Interviewer: What is the target?

Designer: A STAS domain-containing protein from Planctomycetota. The sequence may cover just one domain.

Interviewer: Here is the target: MAIKYHYLRVKDVQDVVVAEFIQSSILDETAIDRVGKEFEQLILEAATAKKLLLNFRAIEYMSSAMIGKLILLNKNCKNAKIKFKVCNVTGNILEVFQIMKIGKVIDIQKDEKSAIAAFSGPSIGKWFGLS

And the starting binder, a 71-residue minibinder: DSQYNIARALAGISFRGSPEDREELADILREYADRLDDLSPEEEDEFLRRVSAIDPEMGPVFAELFELRRQ

The predicted pose of the binder on its target:
Amino acid sequence: MAIKYHYLRVKDVQDVVVAEFIQSSILDETAIDRVGKEFEQLILEAATAKKLLLNFRAIEYMSSAMIGKLILLNKNCKNAKIKFKVCNVTGNILEVFQIMKIGKVIDIQKDEKSAIAAFSGPSIGKWFGLS
Amino acid sequence: DSQYNIARALAGISFRGSPEDREELADILREYADRLDDLSPEEEDEFLRRVSAIDPEMGPVFAELFELRRQ
């Protein structure tokens, strides 16, 4: 039975749970609290695959409260041993994340394709030196 | 450089305070700039007090970032 998301669209891509915001801004306090609840649901969705990607493609504007929800999601992923990445953070939001040094705490990837590839690292080729 | 872009970057953040509060936050961030990941505990406390006075929601965000970086 699928969990109903209001602010996120959730899919599986190559064994990664991918959540994407569907609105360009989420500024109302009640909406931000709901996103927090949906983030808790994402932890449950990623419990088996242990890989979660949050895609910011739609987001053009956000609040400090939403940044707080993002940091909490990162902390909860660490506690649950879920690899967590974000992607498509651009424009002024990316600059704010750089100023706040969020990239030292959260893995920020350029786009969804790069992020998906980053969950899968080279292992056999480099280890053995053979191909 | 990060200092050059701070006021422009803050335009991407919804802000409960006045436009003057946004400029005051930008001034604080310019003052600390790249040192934000190199602050002593005393400097962190002072920074958090100043930011929280302007935006009560942003203060806790920075506090958690400082804590997570220490791990």

Where do they meet?

Designer: On a mostly helical face of the target. It includes hydrophobic I71, V96, I99, M100 and V105, lysines K75, K78, K101 and K104, acidic E95, and a stretch from E60 to S64. All structures and binding effects here are computed, not measured. Each trial swaps binder residues in the parent, the best design so far.

Interviewer: How would you characterise binding with A11R, R22Q and D37K?

Designer: Plainly impaired, by prediction, so the parent stays. The binder's loop residue D37 loses its salt bridge to target K104, and putting a lysine beside lysines is the likely cost. Position 11 in helix 1 remains peripheral, and 22 in helix 2 has no steady contact.

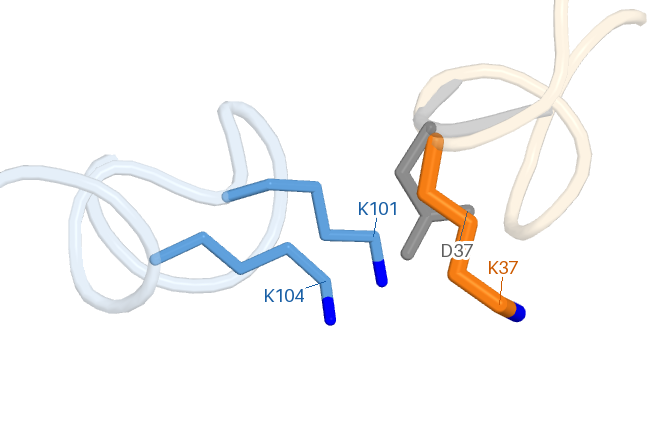
D37K beside target K101 and K104, with the old side chain gray, the new one orange and target residues blue. Throughout, dashed lines are the polar contacts of just the one model drawn; the text follows the consensus of the predictions, so the two can differ.

Interviewer: Does L68E compromise binding relative to the parent?

Designer: No, it is predicted to roughly match it, and isn't kept. In helix 4, glutamate retains leucine's contact with target V105, reaches K75 and forms a salt bridge with K78. Perhaps that only offsets the lost hydrophobic surface.

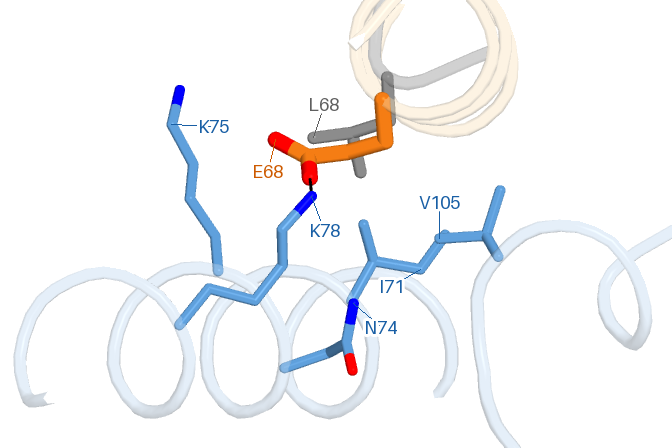
L68E with target K75, K78 and V105.

Interviewer: Is binding worse or better with S14I, D34Q, M58R and L65V?

Designer: Far worse in the model, with no reliable placement, so we drop them. In the parent's loops, S14 makes a backbone hydrogen bond with target M62, and D34 pairs with K101. In helix 4, M58 and L65 both cover target M100. Charging one and shortening the other could spoil that hydrophobic packing, but no swap is isolated.

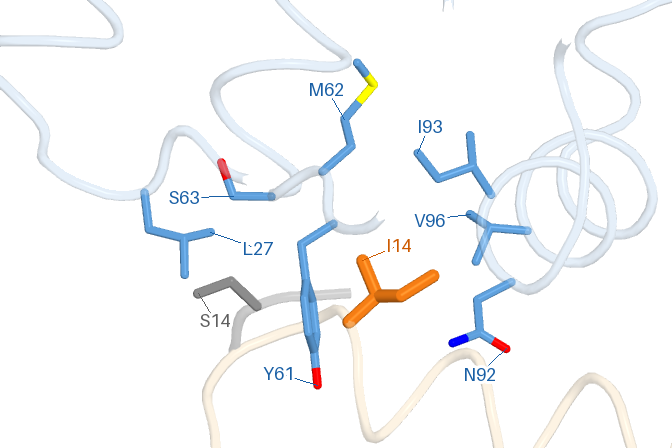
S14I with target L27, M62 and S63.

Interviewer: I13Y, E57A and L68K would impair recognition of the target. True?

Designer: True, predicted recognition falls sharply and the docking is uncertain. The parent stays. Its loop residue I13 sits against target M62 and V96, where tyrosine may be too bulky. E57A removes helix 4's hydrogen bond to target S64, and L68K puts positive charge near target lysines.

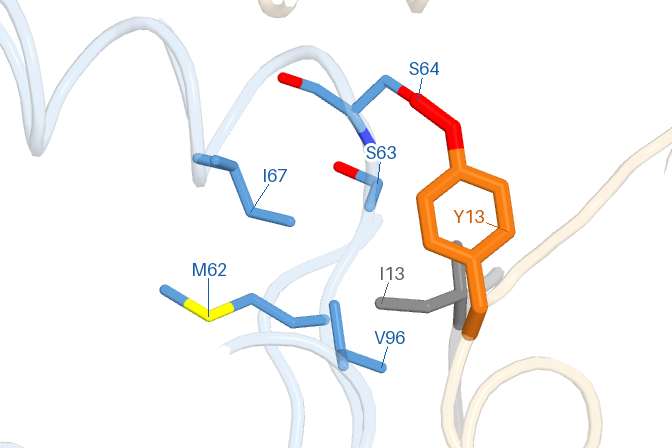
I13Y with target M62, I67 and V96.

Interviewer: Would N5L, L36F, E64D and R69E hurt the binder's grip?

Designer: Yes, they should weaken it, and aren't kept. Helix 1's L5 gains contact with target E95, and loop residue F36 with K101. In helix 4, D64 still pairs with target K75, while E69 trades a hydrogen bond to M100's backbone for a salt bridge with K104. However, the binder's D34 loses its bridge to K101, and S14 and M58 lose contact with target S63 and S64. Those losses may outweigh the gains.

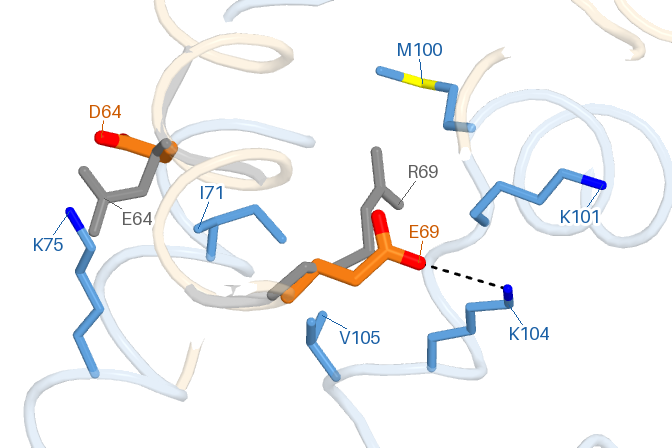
R69E and E64D with target K75, M100 and K104.

Interviewer: Could I6Y, S14D and M58H boost affinity?

Designer: No, predicted affinity drops steeply, with no dependable arrangement, so we discard them. The parent's I6, in helix 1, rests on target I99, S14 on L27 and S63, and M58 on M100. Added bulk or polarity could disturb any of these.

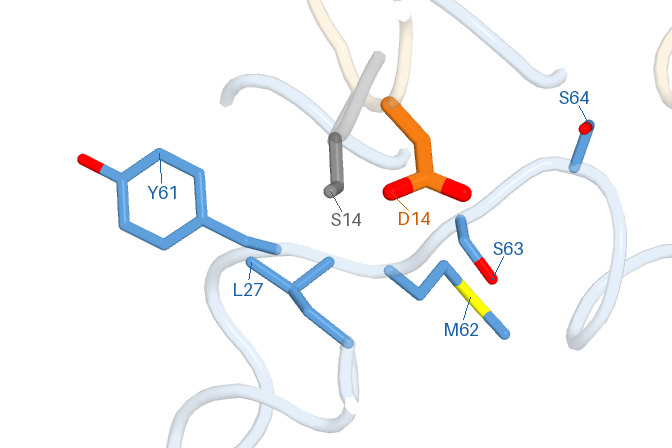
S14D with target L27, M62 and S63.

Interviewer: What is the outcome of D34N, D55Y and L65R?

Designer: Severely impaired binding is predicted, and the complex is unresolved. The parent stands. The loop swaps remove aspartates that bond with target K101 and S64. Binder L65 nestles among target I71, M100, I102 and V105, probably a poor home for arginine's charge.

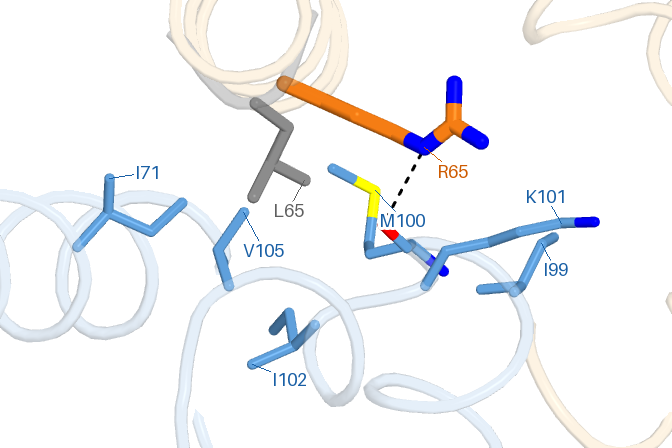
L65R with target I71, M100, I102 and V105.

Interviewer: Do A11T, G12A, E57A and L68E compromise binding?

Designer: No, they give a plain predicted improvement and form the new parent. In helix 1, A12 keeps the backbone hydrogen bond to target M62 and adds packing against N92 and I93, while T11 stays peripheral. A57 gives up the bond to target S64 but removes a negative charge near E29. E68 again pairs with target K78. The credit can't yet be divided.

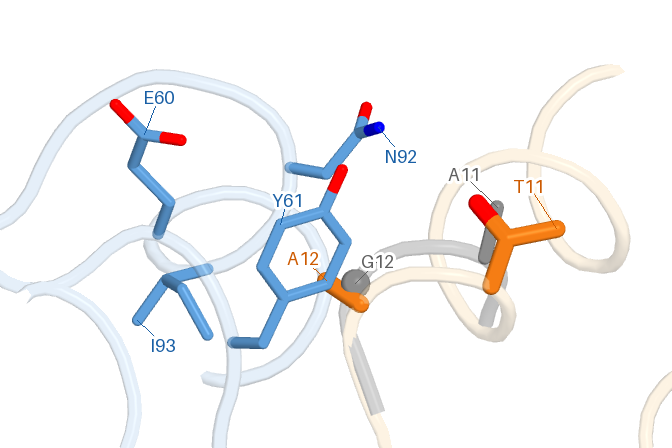
G12A and A11T with target Y61, N92 and I93.

Interviewer: Worse or better with M58Q?

Designer: Much worse, by prediction, so methionine stays. Glutamine loses target M100 and only grazes S64, and the binder's D55 loses its hydrogen bond to S64. A polar amide seems a poor replacement for this hydrophobic side chain.

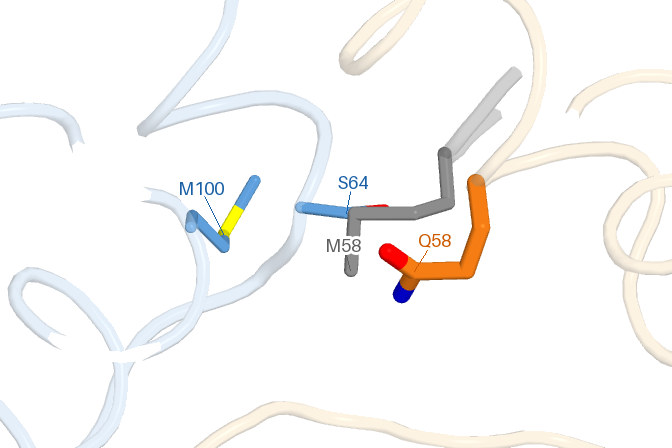
M58Q with target S64 and M100.

Interviewer: A12G would impair recognition. True?

Designer: True, modelled recognition declines, so alanine stays. The backbone bond to target M62 survives, but packing against N92 and I93 disappears. New contacts, from binder T11 to target N92 and binder S14 to target Y61, don't compensate. This isolates alanine's benefit, probably from filling a small space and steadying the helix.

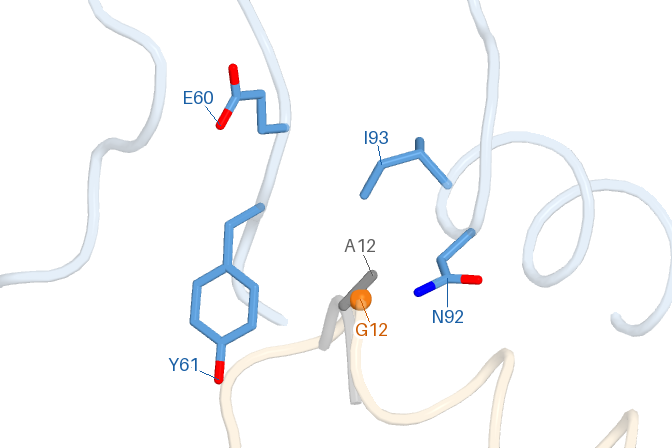
A12G with target Y61, N92 and I93.

Interviewer: Would R8H, V61A and R69F hurt the grip?

Designer: No, they should improve it, and all three carry forward. In helix 4, R69 only skims the target in this parent, whereas F69 lies against K101, K104 and V105. Lysine's long hydrocarbon stem can suit an aromatic ring. Helix 1's H8 remains marginal, and A61 in helix 4 loses contact with target I67. Target K101 switches its salt bridge from binder D34 to D37, while binder M58 and L65 lose contact with M100 and I102 respectively. F69 plausibly drives the gain, but isn't tested alone.

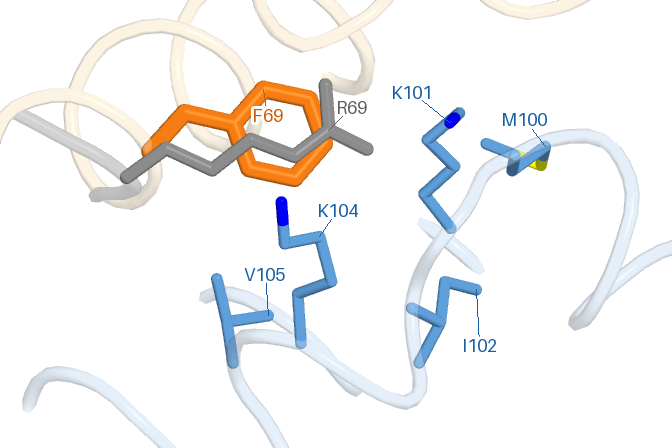
R69F with target K101, K104 and V105.

Interviewer: Could N5R boost affinity?

Designer: Yes, a boost is predicted, making this the parent. Asparagine hardly reaches target E95 from helix 1, while the longer, positive arginine lies against it and forms a salt bridge, the likely reason. Binder L65 also regains target I102, though binder D34 loses a backbone bond to K101.

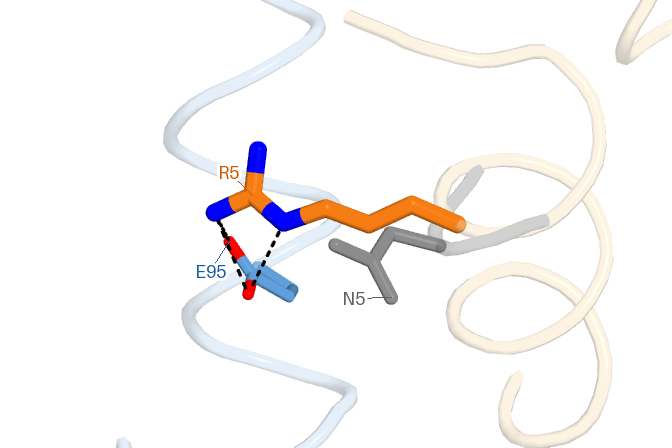
N5R with target E95.

Interviewer: Characterise binding with H8L, L10E, S14N and E68K.

Designer: Greatly impaired in the prediction, with no trustworthy fit, so none is kept. The parent's H8 and L10, in helix 1, make little target contact, but S14 bonds backbone to backbone with target M62 and S64. Asparagine might distort that loop, and E68K reverses the charge facing target K78.

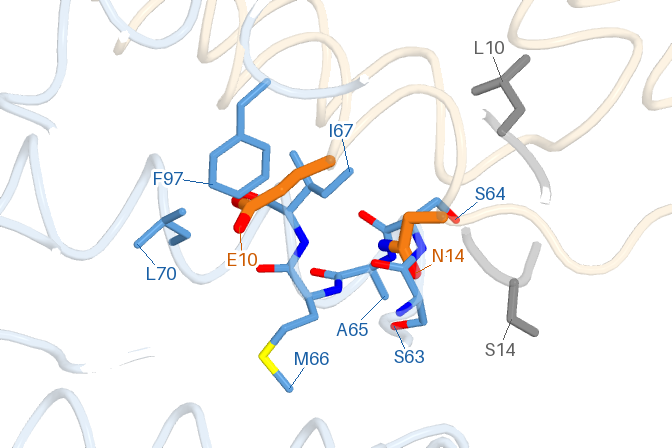
S14N and L10E, with the variant laid onto the earlier design's pose, near target S63, S64 and I67.

Interviewer: Does I13V compromise binding?

Designer: Yes, in the model it does, so isoleucine stays. Valine still meets target V96 but no longer S64. One carbon shorter, it probably underfills the space.

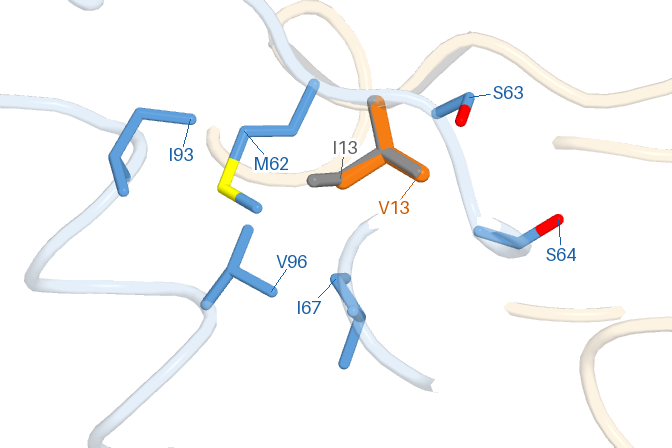
I13V with target S64 and V96.

Interviewer: Is binding worse or better with E64K?

Designer: Neither; it is predicted to be about level, and the parent stays. The salt bridge to target K75 goes, but lysine rests against I71 and L72, and binder E68 gains contact with K75. Binder I13 loses target S64. The changes may cancel out.

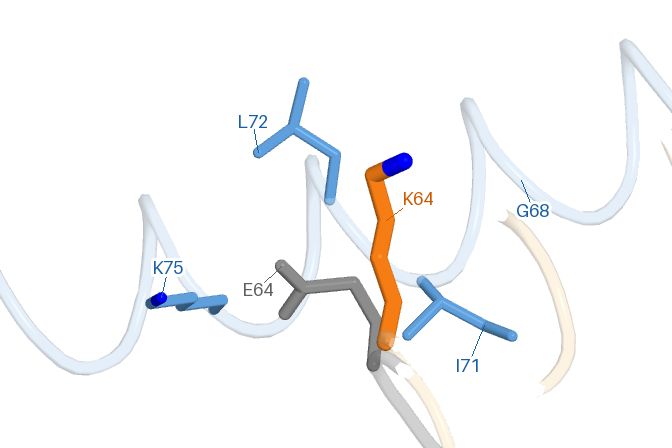
E64K with target I71, L72 and K75.

Interviewer: Q71V would impair recognition. True?

Designer: True, by prediction, so it isn't adopted. At the binder's tail, both residues merely brush target K78. The contacts don't explain the decline.

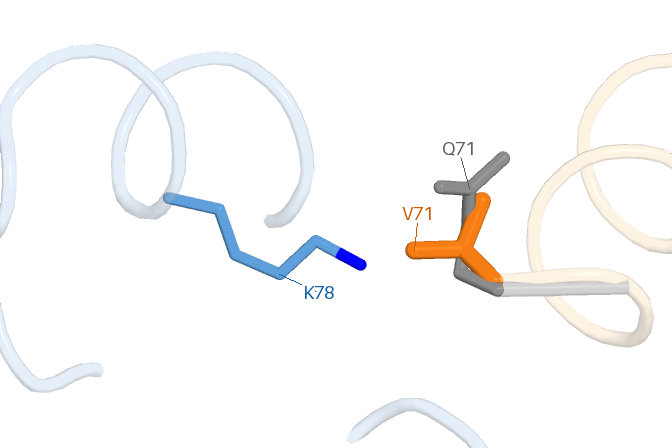
Q71V with target K78.

Interviewer: Would H8S, A12E, F15M and E68Y hurt the grip?

Designer: Yes, they should weaken it greatly, and we drop them. Binder S8 gains a backbone hydrogen bond to target N92, and loop position 15 stays marginal. E12 keeps the bond to target M62 but trades I93 for Y61, and Y68 cannot form the K78 salt bridge. A large, charged residue at 12 is a plausible culprit.

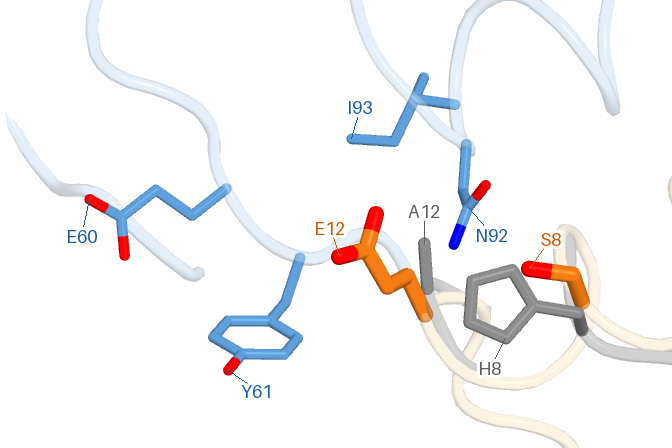
A12E and H8S with target Y61, N92 and I93.

Interviewer: Which design comes out best overall?

Designer: The one carrying N5R, R8H, A11T, G12A, E57A, V61A, L68E and R69F. It is predicted to bind far better than the start, with a confidently modelled interface.

Its sequence is: DSQYRIAHALTAISFRGSPEDREELADILREYADRLDDLSPEEEDEFLRRVSAIDPAMGPAFAELFEEFRQ

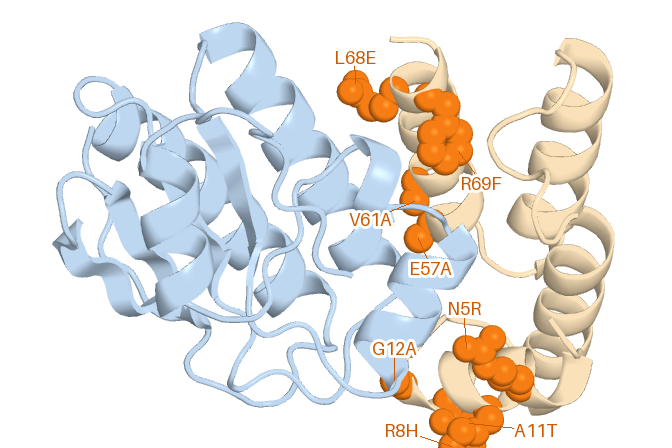
The final complex, with the target pale blue, the binder pale orange and side chains that differ from the start as orange spheres.

Interviewer: What does this target want from a binder?

Designer: The predictions favor close hydrophobic packing bordered by complementary charges. Single swaps support the binder's A12 against target N92 and I93, I13 against V96, M58 beside S64, and R5 opposite E95. They also favor keeping binder Q71, for unclear reasons.

With less direct evidence, they favor hydrophobic binder residues at 6, 29, 62, 65 and 69 over the target's I99 to V105 stretch, serine at 14 for the backbone pairing with target M62, and aspartate at 37 facing target K104. Binder positions 64 and 68 tolerate some change, and their salt bridges show no clear advantage alone.

The predictions argue against shrinking binder position 12 or 13, or putting polar glutamine at 58. Replacing S14, charging position 12 or 65, and placing lysine at 37 also look risky, though these appear only in combinations.